# Interface edits in a minibinder against a bacterial PD(D/E)XK endonuclease domain

The target is a bacterial PD(D/E)XK endonuclease domain-containing protein.

Target sequence: MHIKTKGYIAEMYVAARLIEDGWRVLNPIGENNRYDLVAEKDGKFVRIQVKYVTPKNGAMDVNCRSSNNWSVLSYSAKEIDVIAAFNPEDKLIYYIPVSEINKCTFKLRIKPTKNRQKLKVHLTDDFVKLKF

Starting binder: MKARIPKDLAEAFDNRTTGYIIKSARDDDGTIYVLFYDTEKDKLYLFRYRNGEYTLEDIFRVKR

Predicted structure:
Amino acid sequence: MHIKTKGYIAEMYVAARLIEDGWRVLNPIGENNRYDLVAEKDGKFVRIQVKYVTPKNGAMDVNCRSSNNWSVLSYSAKEIDVIAAFNPEDKLIYYIPVSEINKCTFKLRIKPTKNRQKLKVHLTDDFVKLKF
Amino acid sequence: MKARIPKDLAEAFDNRTTGYIIKSARDDDGTIYVLFYDTEKDKLYLFRYRNGEYTLEDIFRVKR
Repeated sequence: MHIKTKGYIAEMYVAARLIEDGWRVLNPIGENNRYDLVAEKDGKFVRIQVKYVTPKNGAMDVNCRSSNNWSVLSYSAKEIDVIAAFNPEDKLIYYIPVSEINKCTFKLRIKPTKNRQKLKVHLTDDFVKLKF
Repeated sequence: MKARIPKDLAEAFDNRTTGYIIKSARDDDGTIYVLFYDTEKDKLYLFRYRNGEYTLEDIFRVKR
């Protein structure tokens, strides 16, 4: 599957799941938007960038780097509010607020690792709901 | 979109179905992905069409 098509598929799943969950979904017109869609509920607007993330070794590694050479730290709340990570293997979606992102890659573990106590592990179960 | 549609998909979209395509994309191999909204049943259908074959990928219910 071509990389552009993966992105469109993820957007379709995210849009459909948000609508299913009672959000209104707004599509930006044009090709240069920093976010892929906007979710609205009760007058609150959430700017969402969608990522297609195939799990590897029990984790989803979400790329949070700006496509326009911005640093990870300048991937700011001025442009987007949430990254929606779509897992194509189970078709589940995880919503990562930009405020939680301090590195170029945000790792979501599907299950805890077996072998070592770990610090600051982000589990997929903690990101299943879009919150404003 | 003028892709040939399998009979069972055509039945879902019959000439009197009230709905429309919300999103679509075409891959380099000619595969077409479509998110379709059926306004009467208040459902979203995600399907894939390639080589004369239709695959229904998922169905979502709209909550009110």

All structures and effects on binding are computed predictions, plausible but not measured.

## 1. R26K+D27N+F60I

Binder Arg26 grazes target Thr5, binder Asp27 hydrogen-bonds to that threonine, and binder Phe60 lies against target Tyr13, Ala16 and Glu20. The mutant is predicted to be strongly affinity-reducing. No reliable pose emerges, perhaps because the carboxylate, the aromatic ring or both are needed.

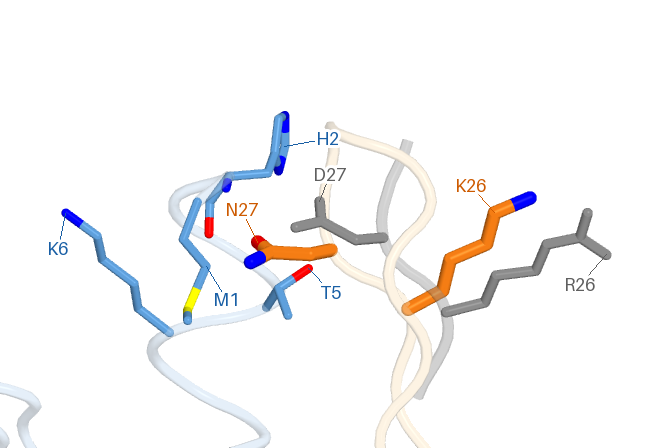
D27N and R26K overlaid on the earlier pose near target His2 and Thr5, with old side chains gray, new ones orange and target residues blue. In every panel, a dashed line is a polar contact in that particular model; the text goes by what most predictions agree on, which may be fewer bonds.

## 2. F60N+R61H

On binder strand 4, Phe60 covers part of a target helix, and Arg61 makes a backbone hydrogen bond to target Glu20. Owing to these edits, the modelled complex weakens greatly. Its geometry is uncertain. Histidine can offer the same backbone bond, so replacing the ring with a small amide is the likelier cause.

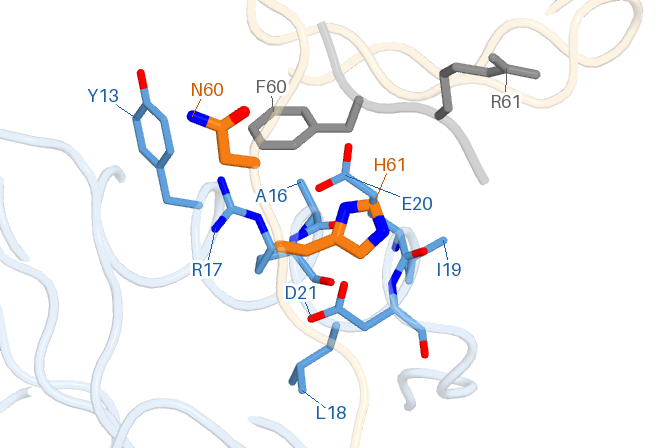
F60N and R61H overlaid on the earlier pose near target Tyr13, Ala16 and Glu20.

## 3. D28L+Y33D+V62S

Binder Asp28 contacts target His2, binder Tyr33 spans target Thr5, Ile9 and Met12, and binder Val62 meets target Ile19. If these edits are introduced, binding is expected to weaken. The binder cannot be placed reliably; aspartate and serine probably suit these largely nonpolar partners poorly.

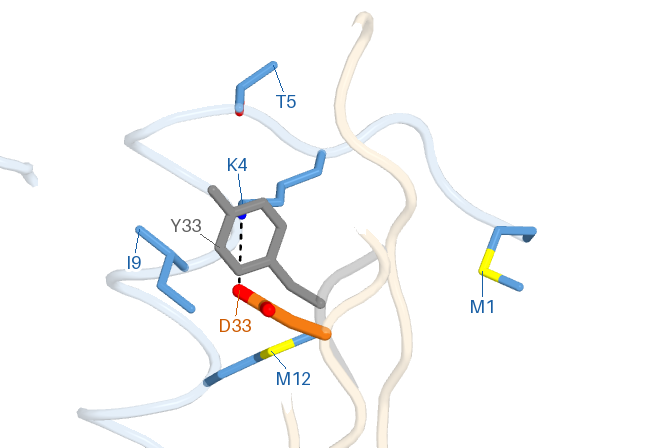
Y33D beside target Thr5, Ile9 and Met12.

## 4. L35I+L44A+F60Q

Binder Leu35, Leu44 and Phe60 converge from three strands on target Ala16, with the leucines also reaching target Met12 and Ile19, respectively. Relative to the running best, the mutant sharply reduces predicted binding. Its contacts are unresolved, but alanine and glutamine plausibly remove too much hydrophobic surface.

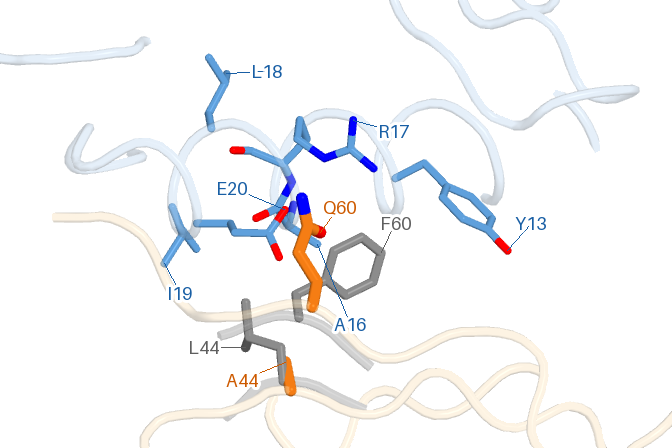
F60Q and L44A overlaid on the earlier pose near target Tyr13, Ala16 and Ile19.

## 5. D27F+L35N+E57Q

Binder Asp27 bonds to target Thr5, binder Leu35 rests on target Met12 and Ala16, and binder Glu57 skims target Tyr13 and Lys91. This combination greatly lowers predicted affinity. No dependable pose remains. Phenylalanine's side chain cannot replace the hydrogen bond, and burying asparagine is probably costly.

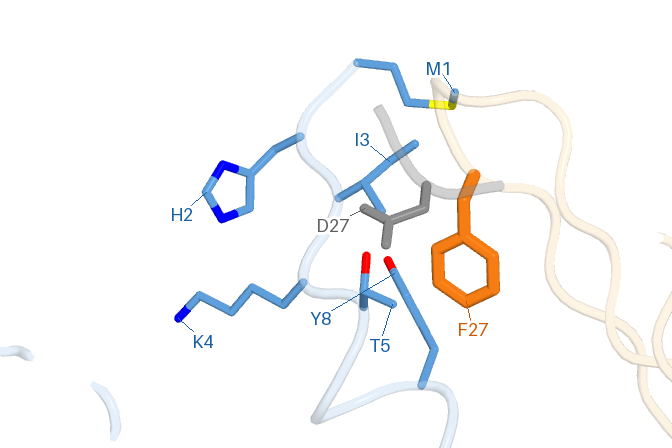
D27F beside target His2, Thr5 and Tyr8.

## 6. D27H+Y33R+L35E

Binder Asp27, Tyr33 and Leu35 together follow target Thr5, Ile9, Met12 and Ala16 along one helical face. With these edits, the computed complex becomes far weaker. Placement is unreliable, possibly because arginine and glutamate would have to shed water against a mostly nonpolar surface.

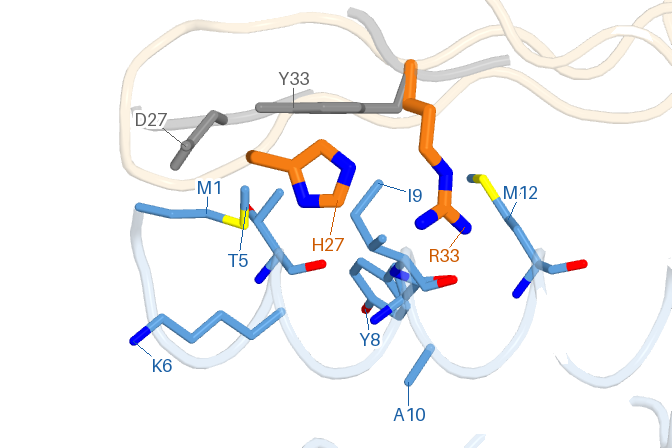
D27H and Y33R overlaid on the earlier pose near target Thr5, Ile9 and Met12.

## 7. A25S+D27N+R61Q

Binder Ala25 sits against target Tyr8, while binder Asp27 and the Arg61 backbone bond to target Thr5 and Glu20, respectively. If the binder takes these edits, binding is predicted to weaken. The pose is uncertain. Added polarity beside the target ring, or the lost aspartate charge, may be responsible.

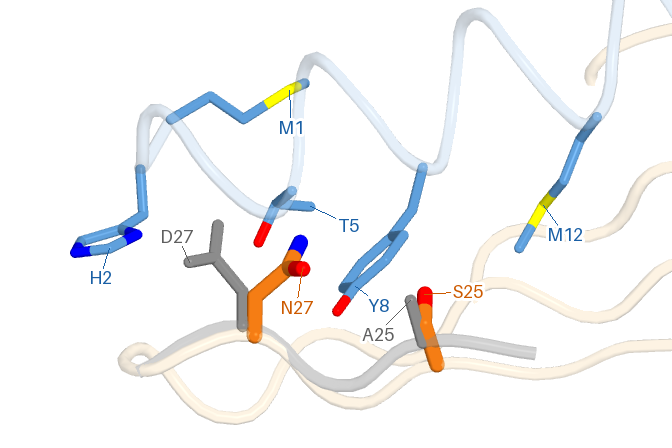
D27N and A25S overlaid on the earlier pose near target Thr5 and Tyr8.

## 8. K23P+D27Q

Binder Lys23, on strand 1, forms a salt bridge with target Glu11, lies along target Met12 and hydrogen-bonds to target Asn27; binder Asp27 engages target Thr5. Against the running best, predicted binding falls steeply. No trustworthy pose results. Proline removes the lysine's charge and may also distort the strand.

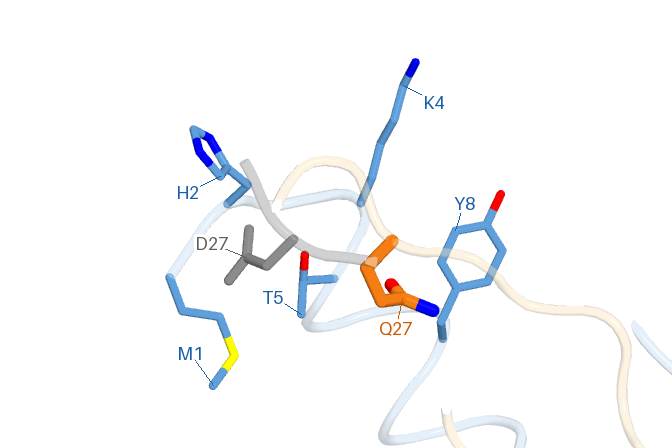
D27Q beside target His2, Lys4 and Thr5.

## 9. V34I+K63P

Binder Val34, on strand 2, only brushes target Met12, and binder Lys63, in the terminal loop, contacts target Glu20. The mutant is predicted to be affinity-enhancing and becomes the running best. Both contacts persist, leaving the gain unexplained, although proline might help by stiffening the tail.

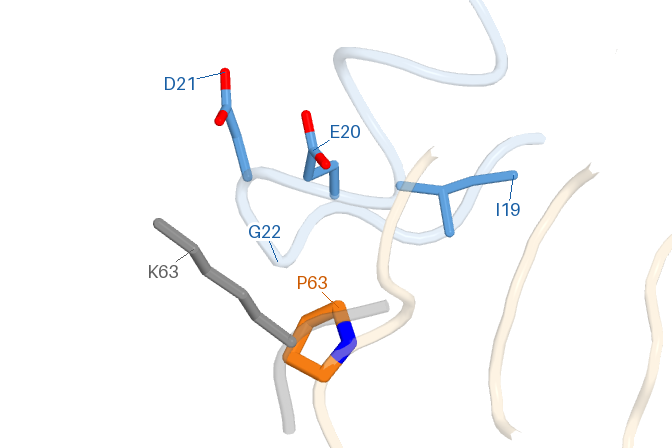
K63P beside target Ile19 and Glu20.

## 10. Y33T+R61E

Binder Tyr33 covers target Thr5, Ile9 and Met12, and binder Arg61 bonds to target Glu20. After these edits, the modelled complex stays about as strong, and they are not retained. Threonine keeps the target Ile9 and Met12 contacts, suggesting that the ring is dispensable. The bond to target Glu20 survives charge reversal, presumably because it uses the binder's backbone.

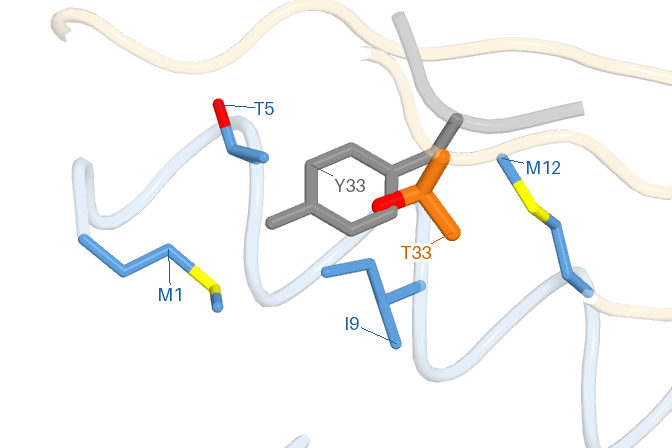
Y33T beside target Thr5, Ile9 and Met12.

## 11. S24Q+E57F+R61N

Binder Ser24 lightly touches target Met12, binder Glu57 skims target Tyr13 and Lys91, and binder Arg61 supplies the backbone bond to target Glu20. If these edits are made, binding is expected to improve, and all three join the running best. Binder Gln24 and Phe57 only graze target Met12 and Tyr13, respectively, and the backbone bond remains, so the contacts offer no clear explanation.

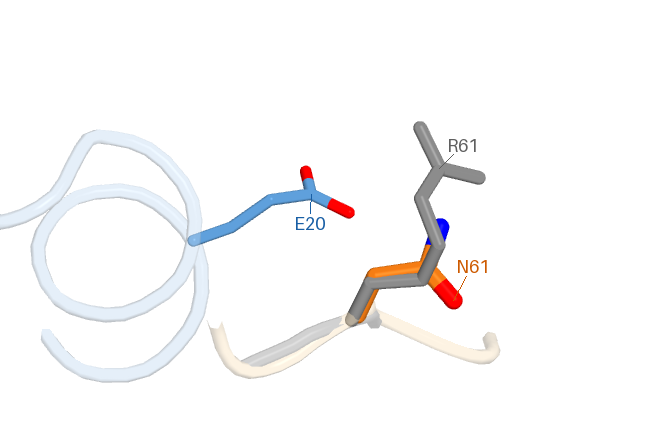
R61N beside target Glu20.

## 12. L35M+V62M

Binder Leu35 contacts target Met12 and Ala16, and binder Val62 contacts target Ile19. Compared with the running best, the mutant reduces predicted binding. Both methionines keep those partners, and binder Met35 gains target Ala15 as binder Lys23 loses it. Binder Pro63 shifts from target Glu20 to target Ile19 and Gly22, suggesting that its longer neighbor displaces the tail.

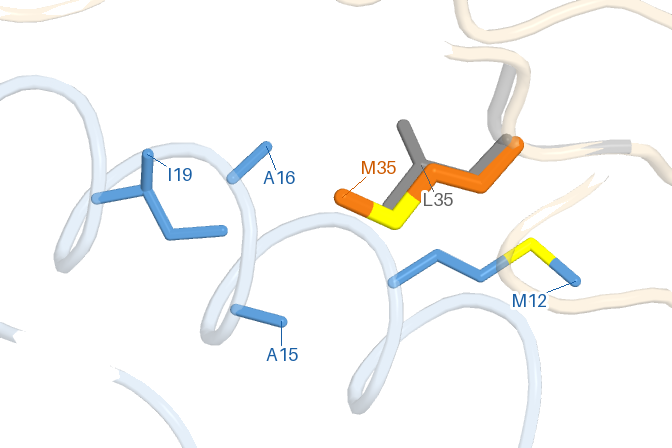
L35M beside target Met12, Ala15 and Ala16.

## 13. L35M+L44I+L46F

Binder Leu35, Leu44 and Leu46 jointly cover target Met12, Tyr13, Ala16 and Ile19. The mutant is predicted to be affinity-neutral and is not kept. Binder Met35 again takes target Ala15 from binder Lys23, binder Phe46 adds target Ala16, and binder Asp58 gains a salt bridge with target Lys91. This patch apparently tolerates some hydrophobic exchanges without profiting from extra contacts.

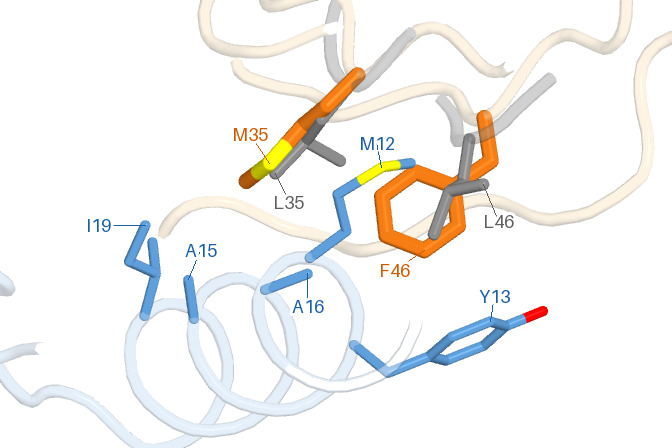
L35M and L46F beside target Met12, Tyr13, Ala15 and Ala16.

## 14. L35W+L46I

Binder Leu35 and Leu46 share target Met12 and also meet target Ala16 and Tyr13, respectively. Owing to this pair, the predicted complex weakens severely. Both positions keep their partners and tryptophan adds target Ala15, but binder Lys23 and Tyr33 lose target Ala15 and Met12, respectively. The bulky indole may disturb neighboring packing.

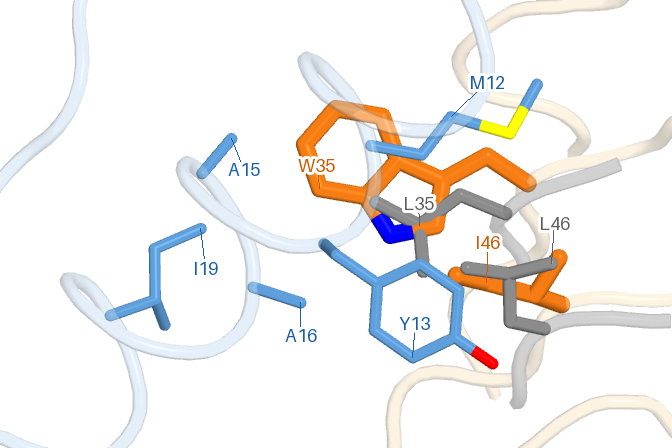
L35W and L46I beside target Met12, Tyr13 and Ala16.

## 15. I34P+L35E+L46N

Binder Ile34 grazes target Met12, against which binder Leu35 and Leu46 both rest. If these edits are introduced, binding is predicted to weaken drastically. No credible pose is found. Proline may disrupt strand 2, while glutamate and asparagine probably spoil the hydrophobic patch.

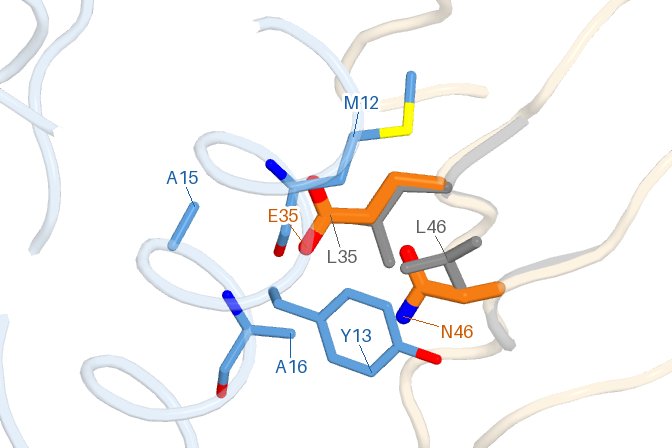
L35E and L46N overlaid on the earlier pose near target Met12, Tyr13 and Ala16.

## 16. D27Q+L35F+P63L

Binder Asp27 bonds to target Thr5, binder Leu35 meets target Met12 and Ala16, and binder Pro63 touches target Glu20. The predicted effect, relative to the running best, is a large loss of binding. New contacts cannot be assigned; a missing carboxylate, aromatic crowding and a looser tail could each contribute.

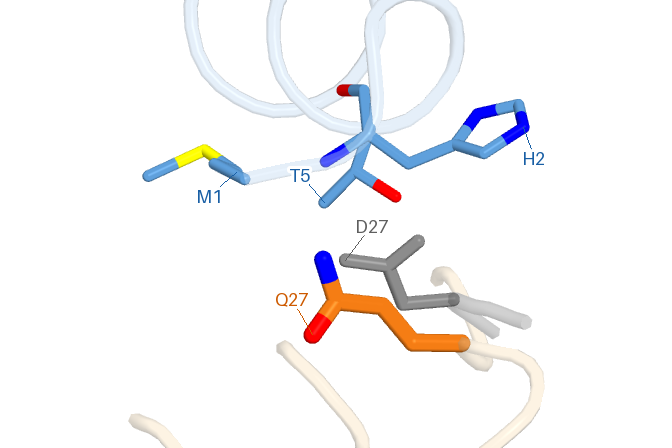
D27Q beside target Met1, His2 and Thr5.

## 17. D27S+D28Y+F60Y

Binder Asp27 engages target Thr5, binder Asp28 brushes target His2, and binder Phe60 lies across target Tyr13, Ala16, Arg17 and Glu20. The mutant is computed to be strongly affinity-reducing. Its pose is doubtful. Serine may be too short to replace aspartate, and the hydroxyl added at binder position 60 may fit poorly.

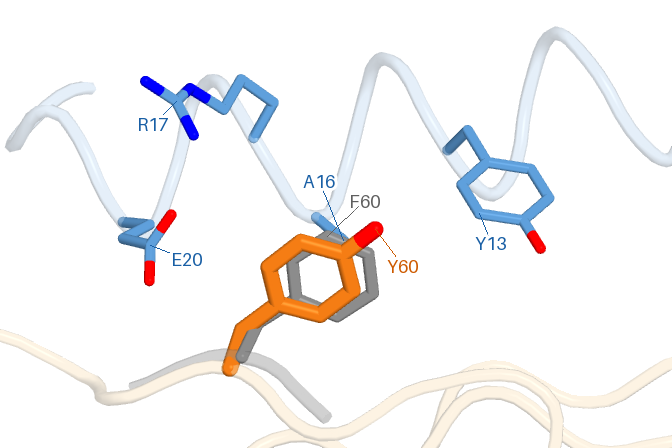
F60Y beside target Tyr13, Ala16, Arg17 and Glu20.

## 18. R26E+Y33I+L46I

Binder Arg26 has no persistent partner, binder Tyr33 covers target Thr5, Ile9 and Met12, and binder Leu46 meets target Met12 and Tyr13. With these edits, the modelled complex strengthens, and the mutant becomes the running best.

Both isoleucines keep those partners. Binder Ile33 adds target Tyr8, which binder Glu26 also grazes. Binder Asp27 trades packing against target Thr5 for hydrogen bonds to that residue's backbone and to target His2, while binder Leu35 loses its packing with target Met12. Beta-branched side chains favor strands and may seat the sheet better, although no single edit can be credited.

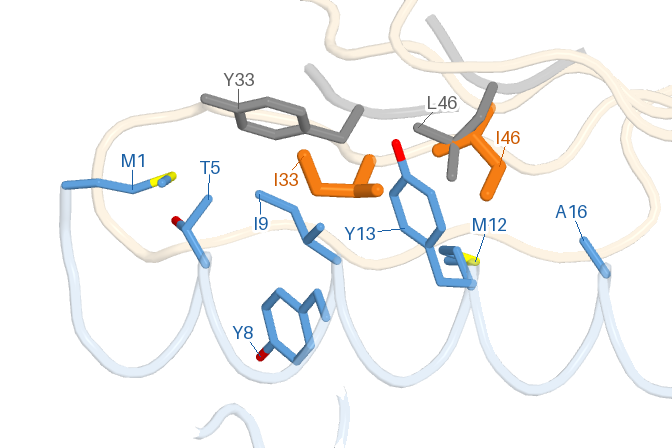
Y33I and L46I beside target Tyr8, Ile9, Met12 and Tyr13.

## Final design and target preferences

The best design is mutant 18, which carries S24Q+R26E+Y33I+V34I+L46I+E57F+R61N+K63P and is predicted to bind far better than the starting binder.

Final sequence: MKARIPKDLAEAFDNRTTGYIIKQAEDDDGTIIILFYDTEKDKLYIFRYRNGEYTLFDIFNVPR

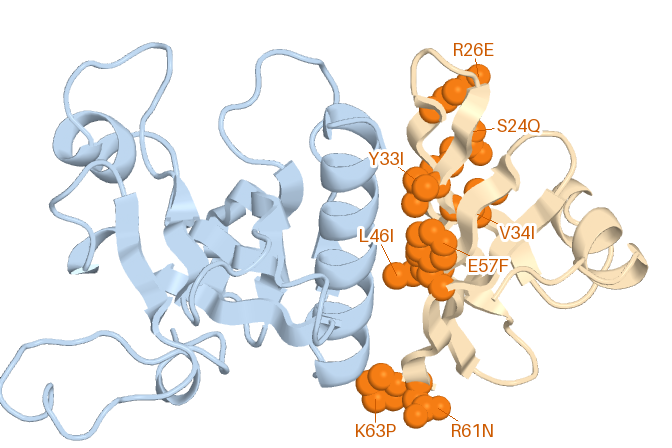
The final complex, with the target pale blue, the binder pale orange and side chains that differ from the start as orange spheres.

The predictions favor a hydrophobic sheet against the target's helical face from Tyr8 to Ile19. On the binder, this means a small Ala25, aliphatic Ile33, Leu44, Ile46 and Val62, and aromatic Phe60, joined by Phe57, which in the final complex rests on target Ile9 and Tyr13. Binder position 35 appears to need a medium-sized nonpolar residue, although its final contacts are less prominent.

Polar anchors are favored around this patch: binder Lys23 with target Glu11 and Asn27, binder Asp27 with target His2 and Thr5, binder Asp28 with target Lys4, and binder Asp58 with target Tyr13. Binder position 61 reaches target Glu20 through its backbone and accepts varied side chains.

Because the edits come in groups, individual preferences remain inferences. Within that limit, the predictions favor keeping binder Asp27 and Phe60, since every mutant replacing either fares worse. They also favor avoiding charge at binder position 33, polar or aromatic residues at 35, polar residues at 46, and proline within the strands.